# Reading a nanobody interface on ApaG

A tryptophan set among the beta strands is the landmark of this site on ApaG, a protein from Gammaproteobacteria annotated for Co2+/Mg2+ efflux. The binder is a nanobody of 125 residues. All structures here are computed, and each outcome comes from assessing those modelled interfaces, with nothing measured.

Target sequence: MRTDYPIEIKVVVDYLLEESEPRDNYYVFDYHVFIYNNSDKDIKLLSRQWVITDGNGHKKEVKGSGVVGEQPCIKKEDMFKYTSTANFSTPVGSIYGQYTMQVMETGELFDAPILPFRLAVPGVLH

Starting nanobody: QVQLQESGGGLVQAGGSLRLSCAASGRTYRIKTMGWFRKAPGKEREFVAAIRLSDGSTYYADSVKGRFAFSRDNAKNTVYLQMNSLKPEDTAVYYCVASASRHPRNIDDDDSAYWGQGTQVTVSS

In silico complex, binder last:
């Protein structure tokens, strides 16, 4: 039996009209990530891996240490939030991925998945 | 297309200094942030420093704050990283990054960011 720690991840997407140039196929979004540590353990976020897919199905990977230039410790029953940006040459795209986490007390490593979320210009259907 | 040319790496004793340079050329008008990331063997690539081009605000990883200073020369489309009080744990390949992202600490999340080829910094004990 594999039991993952209860890490809940919520993402809120904003289309940035001022930063976008649709006439040049340039679409910019902010996404706000909320990471809830619903466990009874302090958890350190060590690294991330994203798969980014545009509206034409082209995929790219991003990997890096931590988030926002740090490896935050998310205390038991607490939350961490941050904001990042994506840009696409299409009016829709998607992102999924994972964080590599560490249980502070034991050093145990586990992955917390980010389920696919859509980034879309309002009013555009695909 | 944006091209980045890094220079200034090398071998230095602990406690010493180096200055990295990164010159940007090409179509830079969408670039909002420039920064430095580093990769050491066995570690993931990590944020070092960034500058927001609109207002010149600088951002640093905690591990380098107070020792590294980021600056720019807008006339030459060039940014600099002055690295002082270097430690063996600063040993890495340093990459210049240019991004349209408005979030300086996260520019490596921009999958369309431009990356230099890297310059080796080695700090001996």
């Amino acid at each position: 039996m594999r039991t993952d720690y209860p890490i809940e991840i919520k993402v809120v997407v904003d289309y940035l009209l001022e930063e976008s140039e649709p006439r040049d196929n340039y679409y910019v979004f902010d996404y706000h990530v909320f990471i809830y540590n619903n466990s009874d353990k302090d958890i350190k976020l060590l690294s991330r891996q994203w798969v980014i897919t545009d509206g034409n199905g082209h995929k790219k990977e991003v990997k890096g240490s931590g988030v926002v230039g740090e490896q935050p410790c998310i205390k038991k029953e607490d939350m961490f939030k941050y904001t990042s940006t994506a840009n696409f040459s299409t009016p829709v795209g998607s992102i999924y991925g994972q964080y590599t986490m560490q249980v502070m007390e034991t050093g145990e490593l586990f992955d917390a998945p980010i389920l696919p979320f859509r980034l879309a210009v309002p009013g555009v259907l695909h | 297309q944006v091209q980045l040319q890094e220079s200034g790496g090398g071998l230095v004793q602990a406690g010493g200094s180096l200055r990295l340079s990164c010159a940007a050329s090409g179509r830079t008008y969408r670039i909002k942030t420039m920064g430095w990331f580093r990769k050491a063997p066995g570690k993931e690539r990590e944020f070092v420093a960034a500058i927001r081009l609109s207002d010149g605000s600088t951002y640093y990883a905690d591990s380098v704050k107070g020792r590294f200073a980021f600056s720019r020369d807008n006339a030459k489309n060039t940014v600099y990283l002055q690295m002082n009080s270097l430690k063996p744990e600063d040993t890495a390949v340093y990459y210049c990054v240019a991004s349209a992202s408005r979030h300086p600490r996260n520019i490596d999340d921009d999958d369309s960011a431009y990356w230099g080829q890297g310059t080796q910094v080695t700090v001996s004990s």

Numbering runs sequentially along each chain and follows no antibody scheme. That tryptophan is the target's Trp50, and the binder's CDR3 lies across the strands around it. CDR1 faces the target's acidic Glu19, Glu21 and Asp24, while the framework meets its Ser65 and Gly69. Each candidate carries substitutions in the binder and is compared with the baseline, the best design so far.

## 1. R30H

What happens when histidine replaces this CDR1 arginine? R30H is predicted to be very harmful. The binder's Arg30 forms salt bridges with the target's Glu21 and Asp24 and rests against its Tyr26. Histidine keeps only the tyrosine contact. Shorter and mostly neutral, it is probably a poor partner for these acidic loop residues.

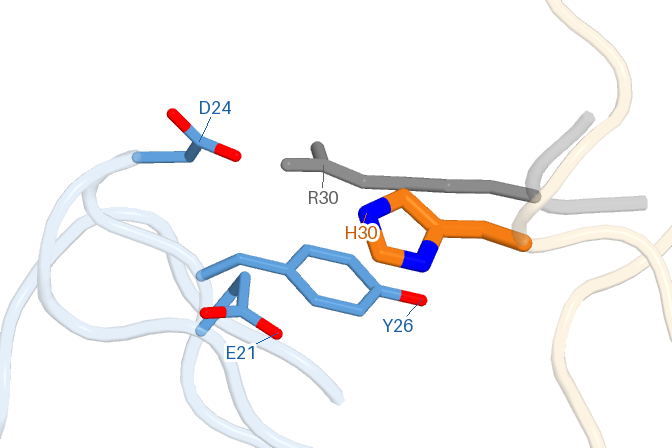
R30H beside the target's Glu21, Asp24 and Tyr26, with the old side chain gray, the new one orange and the target's residues blue. Only one of the repeated predictions is pictured each time, with dashes for its possible hydrogen bonds; the description keeps to bonds found in a majority of the models.

## 2. H103D/R105K

How does CDR3 take an aspartate and a lysine together? H103D/R105K is predicted to be severely harmful. In the baseline, His103 hydrogen bonds to the target's Asp30 and lies over its Thr83, Ser84 and Thr85, while the binder's Arg105 touches target Val68. The candidate cannot be placed reliably, so its contacts are unknown. An aspartate facing Asp30 could be repelled, but either substitution may be responsible.

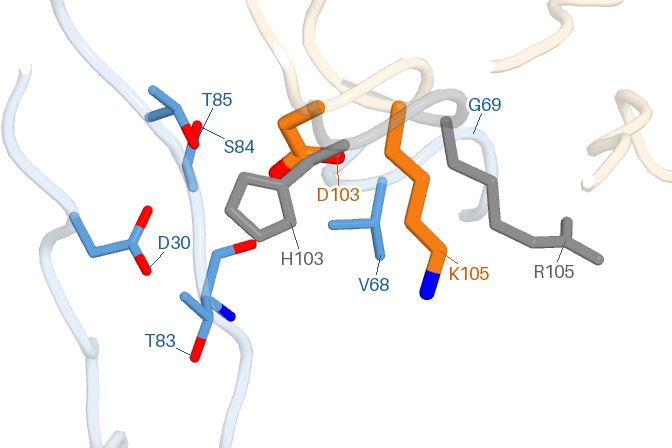
H103D/R105K with the target's Asp30, Val68, Gly69 and Thr83 to Thr85.

## 3. R30S/K32Y

What if CDR1 trades basic residues for neutral ones? The pair R30S/K32Y is predicted to be highly harmful, and no dependable binding arrangement emerges. Serine removes the charge that meets the target's Glu21 and Asp24, and tyrosine removes the binder's Lys32 as a salt bridge partner for target Glu19. Lost charge complementarity is a plausible cause.

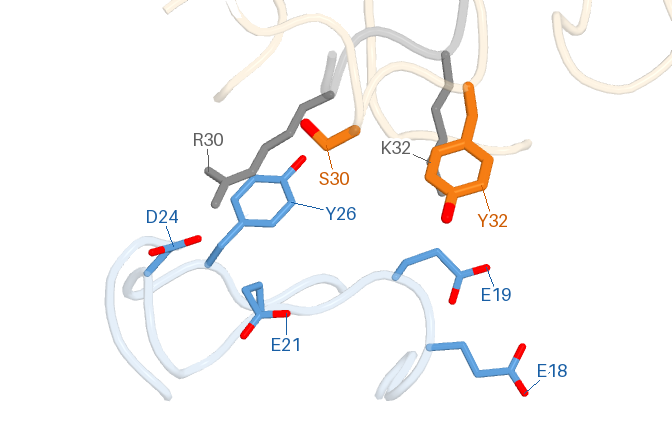
R30S/K32Y near the target's Glu19, Glu21, Asp24 and Tyr26.

## 4. R30K/D109N

How do two chemically modest swaps fare? R30K/D109N is predicted to be very harmful, and leaves the binder's placement uncertain. In CDR3, Asp109 forms a salt bridge with the target's Arg48 and hydrogen bonds to its Trp50 and Ser84. Asparagine has a similar shape but no charge, while lysine at binder position 30 keeps the charge but lacks arginine's broad guanidinium group. Their effects cannot be separated.

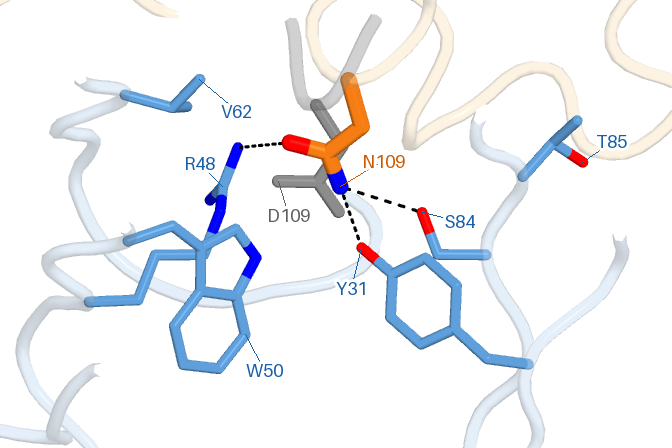
D109N among the target's Arg48, Trp50, Ser84 and neighboring residues.

## 5. R30G/R105K

What follows from changing an arginine in each of CDR1 and CDR3? Together, R30G/R105K is predicted to be strongly harmful. Glycine leaves no side chain to reach the target's Glu21, Asp24 or Tyr26, and lysine alters the group that lies against its Val68. With no trustworthy model of the complex, we cannot divide the blame.

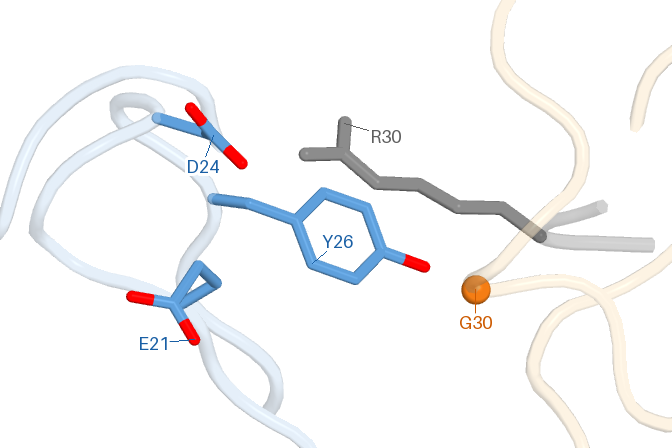
R30G with the target's Glu21, Asp24 and Tyr26.

## 6. H103Y/D111E

What about a larger ring and a longer acid in CDR3? H103Y/D111E is predicted to be helpful, and this candidate becomes the baseline. Tyr103 preserves histidine's hydrogen bond to the target's Asp30 and its contacts along Thr83 to Thr85. Glu111 still lies against the target's Ile52 and Lys60, and adds a backbone hydrogen bond with that lysine.

Elsewhere, the binder's Arg105 gains a main-chain hydrogen bond with target Gly69, while its Arg102 leaves target Leu16 and its Asn106 leaves target Ser84. The loop may sit better overall, though neither substitution can take the credit alone.

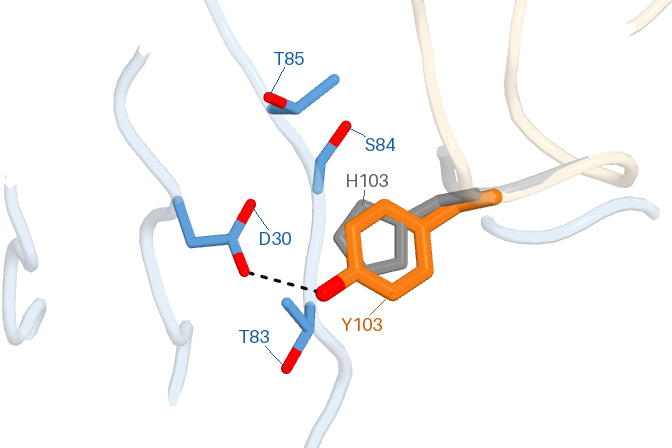
H103Y against the target's Asp30, Thr83, Ser84 and Thr85.

## 7. Y29T/N106D

What do a smaller residue in CDR1 and another acid in CDR3 bring? Y29T/N106D is predicted to be very harmful. The binder's Tyr29 only grazes the target's Glu21 and Asp24, and threonine makes no lasting contact. Asn106 touches target Val68 and hydrogen bonds to the backbone of target Thr83, whereas aspartate turns to Ser84 instead. Binder Asp109 also loses its bond to that serine, so the new acid may disturb the local hydrogen bonding, although Y29T could contribute.

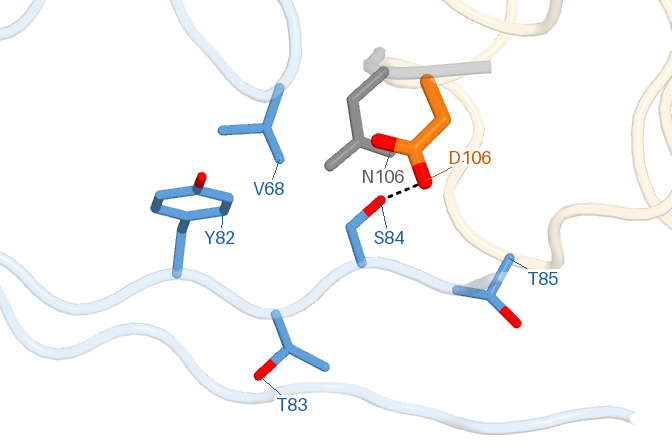
N106D with the target's Val68 and Tyr82 to Thr85.

## 8. S101G/R102H

How does the early part of CDR3 respond to glycine and histidine? S101G/R102H is predicted to be severely harmful, with no reliable docked arrangement. Ser101 merely brushes the target's Thr85, but Arg102 in this baseline lies against target Glu19 and forms a salt bridge with target Asp30. Histidine would probably weaken that pairing, and glycine may loosen the loop.

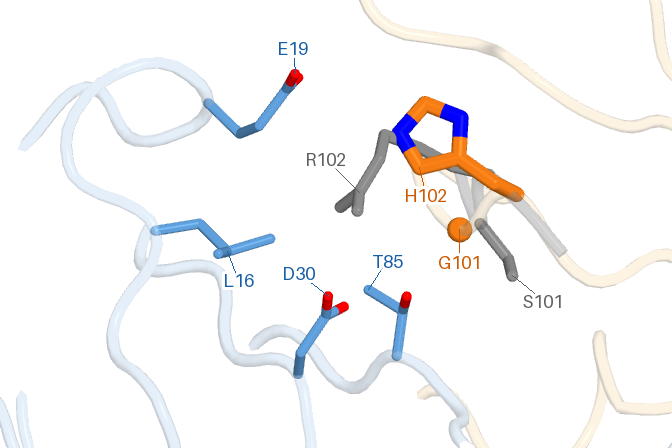
S101G/R102H near the target's Leu16, Glu19, Asp30 and Thr85.

## 9. A100Y/S101D

And if two small CDR3 residues grow? The combination A100Y/S101D is predicted to be highly harmful, and the model cannot settle on a placement. The binder's Ala100 and Ser101 make only glancing contact with the target's Tyr26 and Thr85, respectively, so lost contacts explain little. Crowding by the ring or an ill-placed negative charge are possibilities.

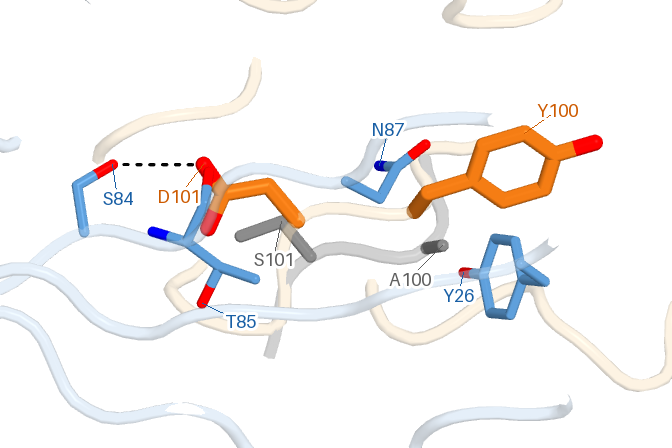
A100Y/S101D with the target's Tyr26, Ser84, Thr85 and Asn87.

## 10. R30K/N106Q

What if both replacements keep their chemical class? R30K/N106Q is predicted to be very harmful, and the complex is too uncertain to read. Glutamine lengthens the amide that meets the target's Thr83 backbone, and lysine reshapes the charge facing its Glu21 and Asp24. Geometry may matter at either position.

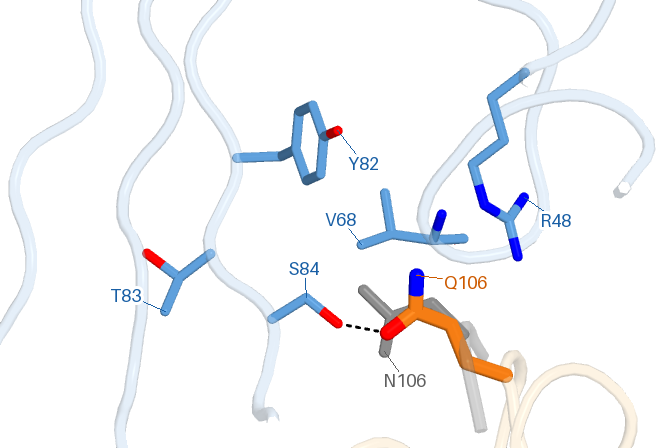
N106Q beside the target's Arg48, Val68 and Tyr82 to Ser84.

## 11. D109P/E111I

What happens when CDR3 exchanges acids for nonpolar residues? D109P/E111I is predicted to be harmful. Proline loses Asp109's links to the target's Arg48, Trp50 and Ser84. Isoleucine nestles against target Trp50, Ile52 and Ala86, but gives up Lys60. The binder shifts, with its Arg30 losing target Glu21 and its Arg27 picking up target Asp24. The new hydrophobic contacts apparently do not repay the lost polar ones.

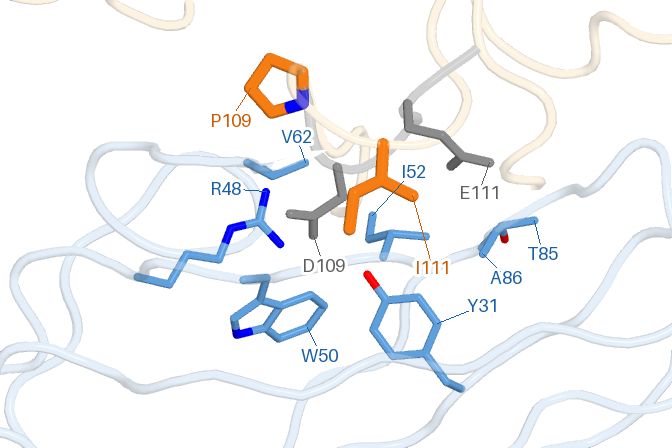
D109P/E111I among the target's Arg48, Trp50, Ile52 and Ala86.

## 12. Y103R

How does arginine compare with tyrosine in the middle of CDR3? Y103R is predicted to be harmful. Arginine forms a salt bridge with the target's Asp30, touches its Thr83 and hydrogen bonds to its Thr85, but covers less of that strand than the ring does. Further away, binder Arg30 loses target Glu21 and binder Asp108 loses target Arg48, although Arg27 gains target Asp24. A ring may seat the loop better than a flexible charged chain.

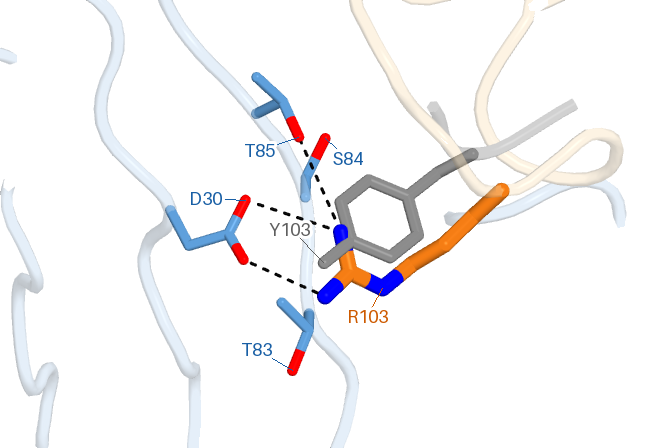
Y103R facing the target's Asp30 and Thr83 to Thr85.

## 13. N106S

What does a smaller polar side chain do at this CDR3 position? N106S is predicted to be harmful. Serine still touches the target's Val68, but hydrogen bonds to its Ser84 in place of the Thr83 backbone. Binder Arg102 gains a salt bridge with target Glu19, which is not enough to compensate. Aspartate made the same switch to Ser84, suggesting that asparagine's reach to the backbone is valuable.

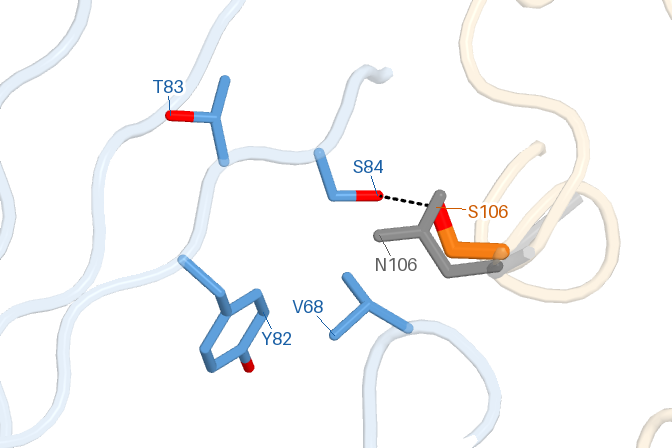
N106S with the target's Val68, Tyr82, Thr83 and Ser84.

## 14. R30G

What does glycine in CDR1 do by itself? On its own, R30G is predicted to be harmful. The contacts with the target's Glu21, Asp24 and Tyr26 disappear, and in CDR3, Arg105 loses its bond to target Gly69 and Glu111 leaves target Ile52. Arginine thus seems to help position the whole binder. The penalty is milder than for histidine, but the baselines differ and the contacts do not explain the gap.

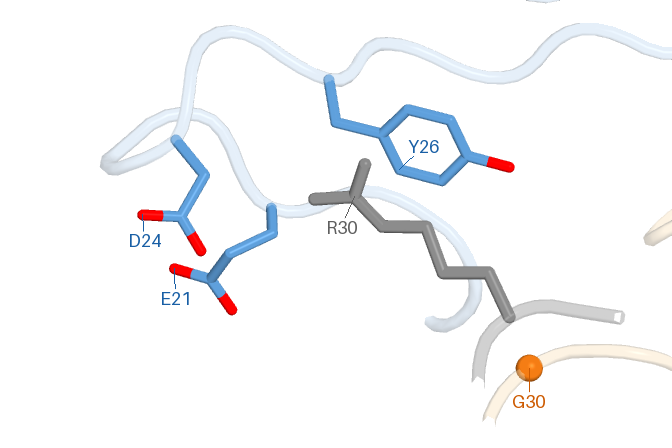
R30G opposite the target's Glu21, Asp24 and Tyr26.

## 15. Y29F/A100L

How does a more hydrophobic pair in CDR1 and CDR3 perform? Y29F/A100L is predicted to be strongly harmful. Leucine makes fuller contact with the target's Tyr26 than alanine does, while phenylalanine has no persistent target partner. Binder Arg30 loses its salt bridge to target Glu21. Either substitution could have nudged it, and these modest changes do not fully explain so large a drop.

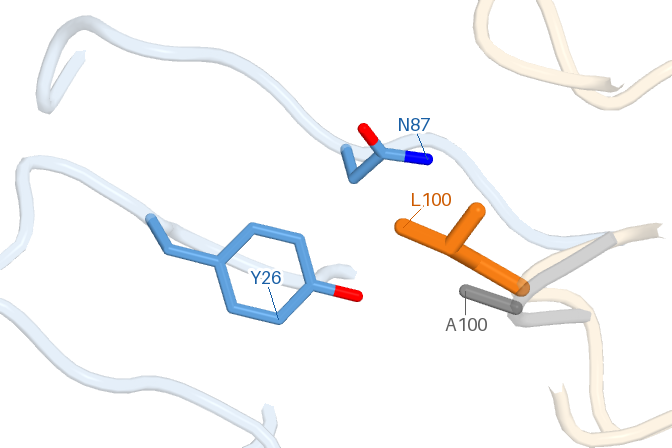
A100L near the target's Tyr26 and Asn87.

## 16. S112N

What about an amide in place of this late CDR3 serine? S112N is predicted to be helpful, and it joins H103Y/D111E in the baseline. Serine hydrogen bonds to the target's Asn87. Asparagine keeps that link and also bonds to the Asn87 backbone and to target Lys60, probably because its longer side chain can both donate and accept hydrogen bonds. The gain comes even though binder Arg30 lets go of target Asp24.

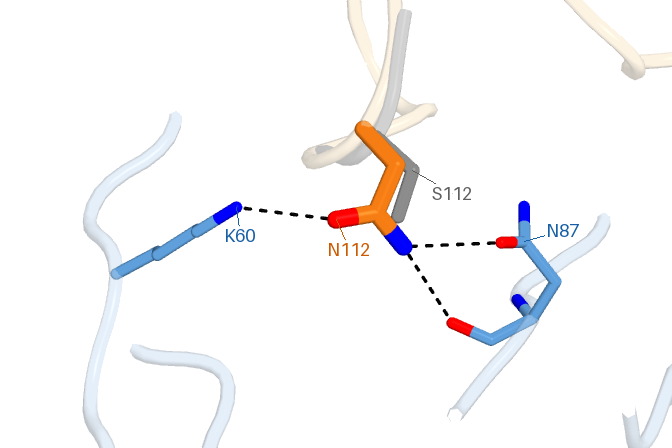
S112N with the target's Lys60 and Asn87.

## 17. R30K/Y103K

How does a lysine in each of CDR1 and CDR3 fare? R30K/Y103K is predicted to be severely harmful, and yields no credible placement. It replaces the arginine that meets the target's Glu21 and Tyr26, along with the ring covering its Asp30 and Thr83 to Thr85. As with Y103R, positive charge may be no substitute for that ring, but R30K is never tested alone and could matter as much.

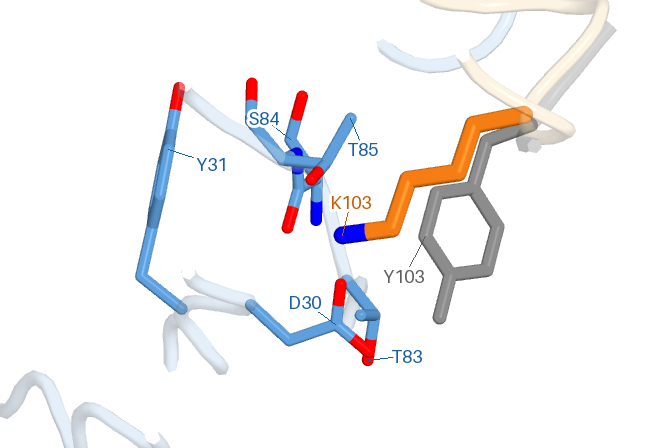
Y103K laid onto the earlier design's pose, with the target's Asp30, Tyr31 and Thr83 to Thr85.

## 18. N112F

What does an aromatic ring do late in CDR3? N112F is predicted to be very harmful. Phenylalanine leans on the target's Ile52 and Asn87, but cannot make asparagine's hydrogen bonds to Lys60 and Asn87. Binder Asp109 also loses its bond to target Trp50, and Tyr103 slips off target Thr85, although Arg30 regains target Asp24. This spot seems to suit a compact polar group better than a bulky nonpolar one.

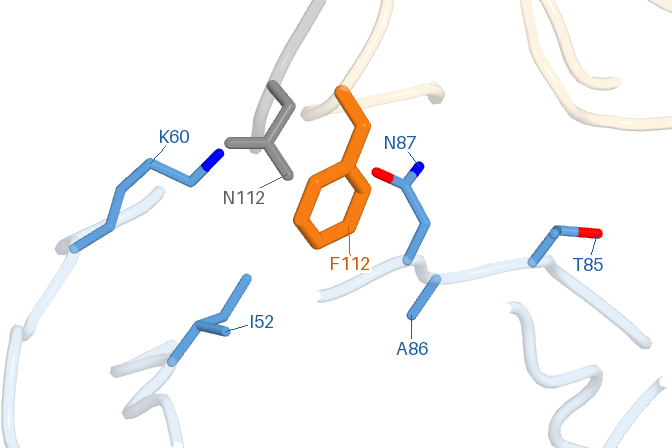
N112F among the target's Ile52, Lys60 and Thr85 to Asn87.

## What this target wants from a binder

The best design overall carries H103Y/D111E/S112N. It is predicted to be far better than the starting nanobody, and its interface is modelled with confidence.

Final nanobody: QVQLQESGGGLVQAGGSLRLSCAASGRTYRIKTMGWFRKAPGKEREFVAAIRLSDGSTYYADSVKGRFAFSRDNAKNTVYLQMNSLKPEDTAVYYCVASASRYPRNIDDDENAYWGQGTQVTVSS

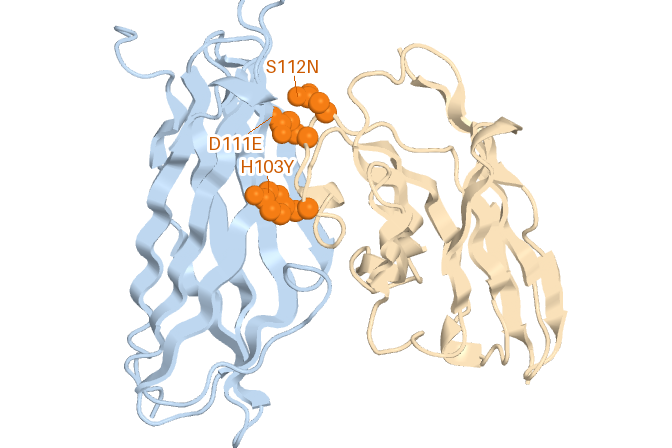
The final complex, with the target pale blue, the binder pale orange and the H103Y/D111E/S112N side chains as orange spheres.

The predictions favor basic side chains toward the target's acidic patch, with binder Arg30 meeting Glu21 and Tyr26, Lys32 meeting Glu19, and Arg102 meeting Asp30. The evidence is clearest for Arg30, since the other two change only in pairs. In central CDR3, they favor a hydrogen-bonding ring at 103 over the target's Thr83 to Thr85, and asparagine at 106 to reach its Thr83 backbone. Binder Arg105 and framework residues 44, 45 and 47 hold the target stretch from Gly64 to Gly69.

Later in CDR3, the favored design is acidic and polar. Asp108 and Asp109 pair with the target's Arg48, and Asp109 also bonds to its Trp50 and Ser84. Asp110, Glu111 and Asn112 engage the region of target Lys60 and Asn87, with asparagine the best residue tried at 112.

The predictions argue against removing Arg30, replacing the ring at 103 with a charge, shortening Asn106, or trading the polar residues of late CDR3 for hydrophobic ones. Bulk at binder position 100 also calls for caution, though it appears only in paired substitutions. On this surface, a new contact seems to pay only when the surrounding polar network largely survives.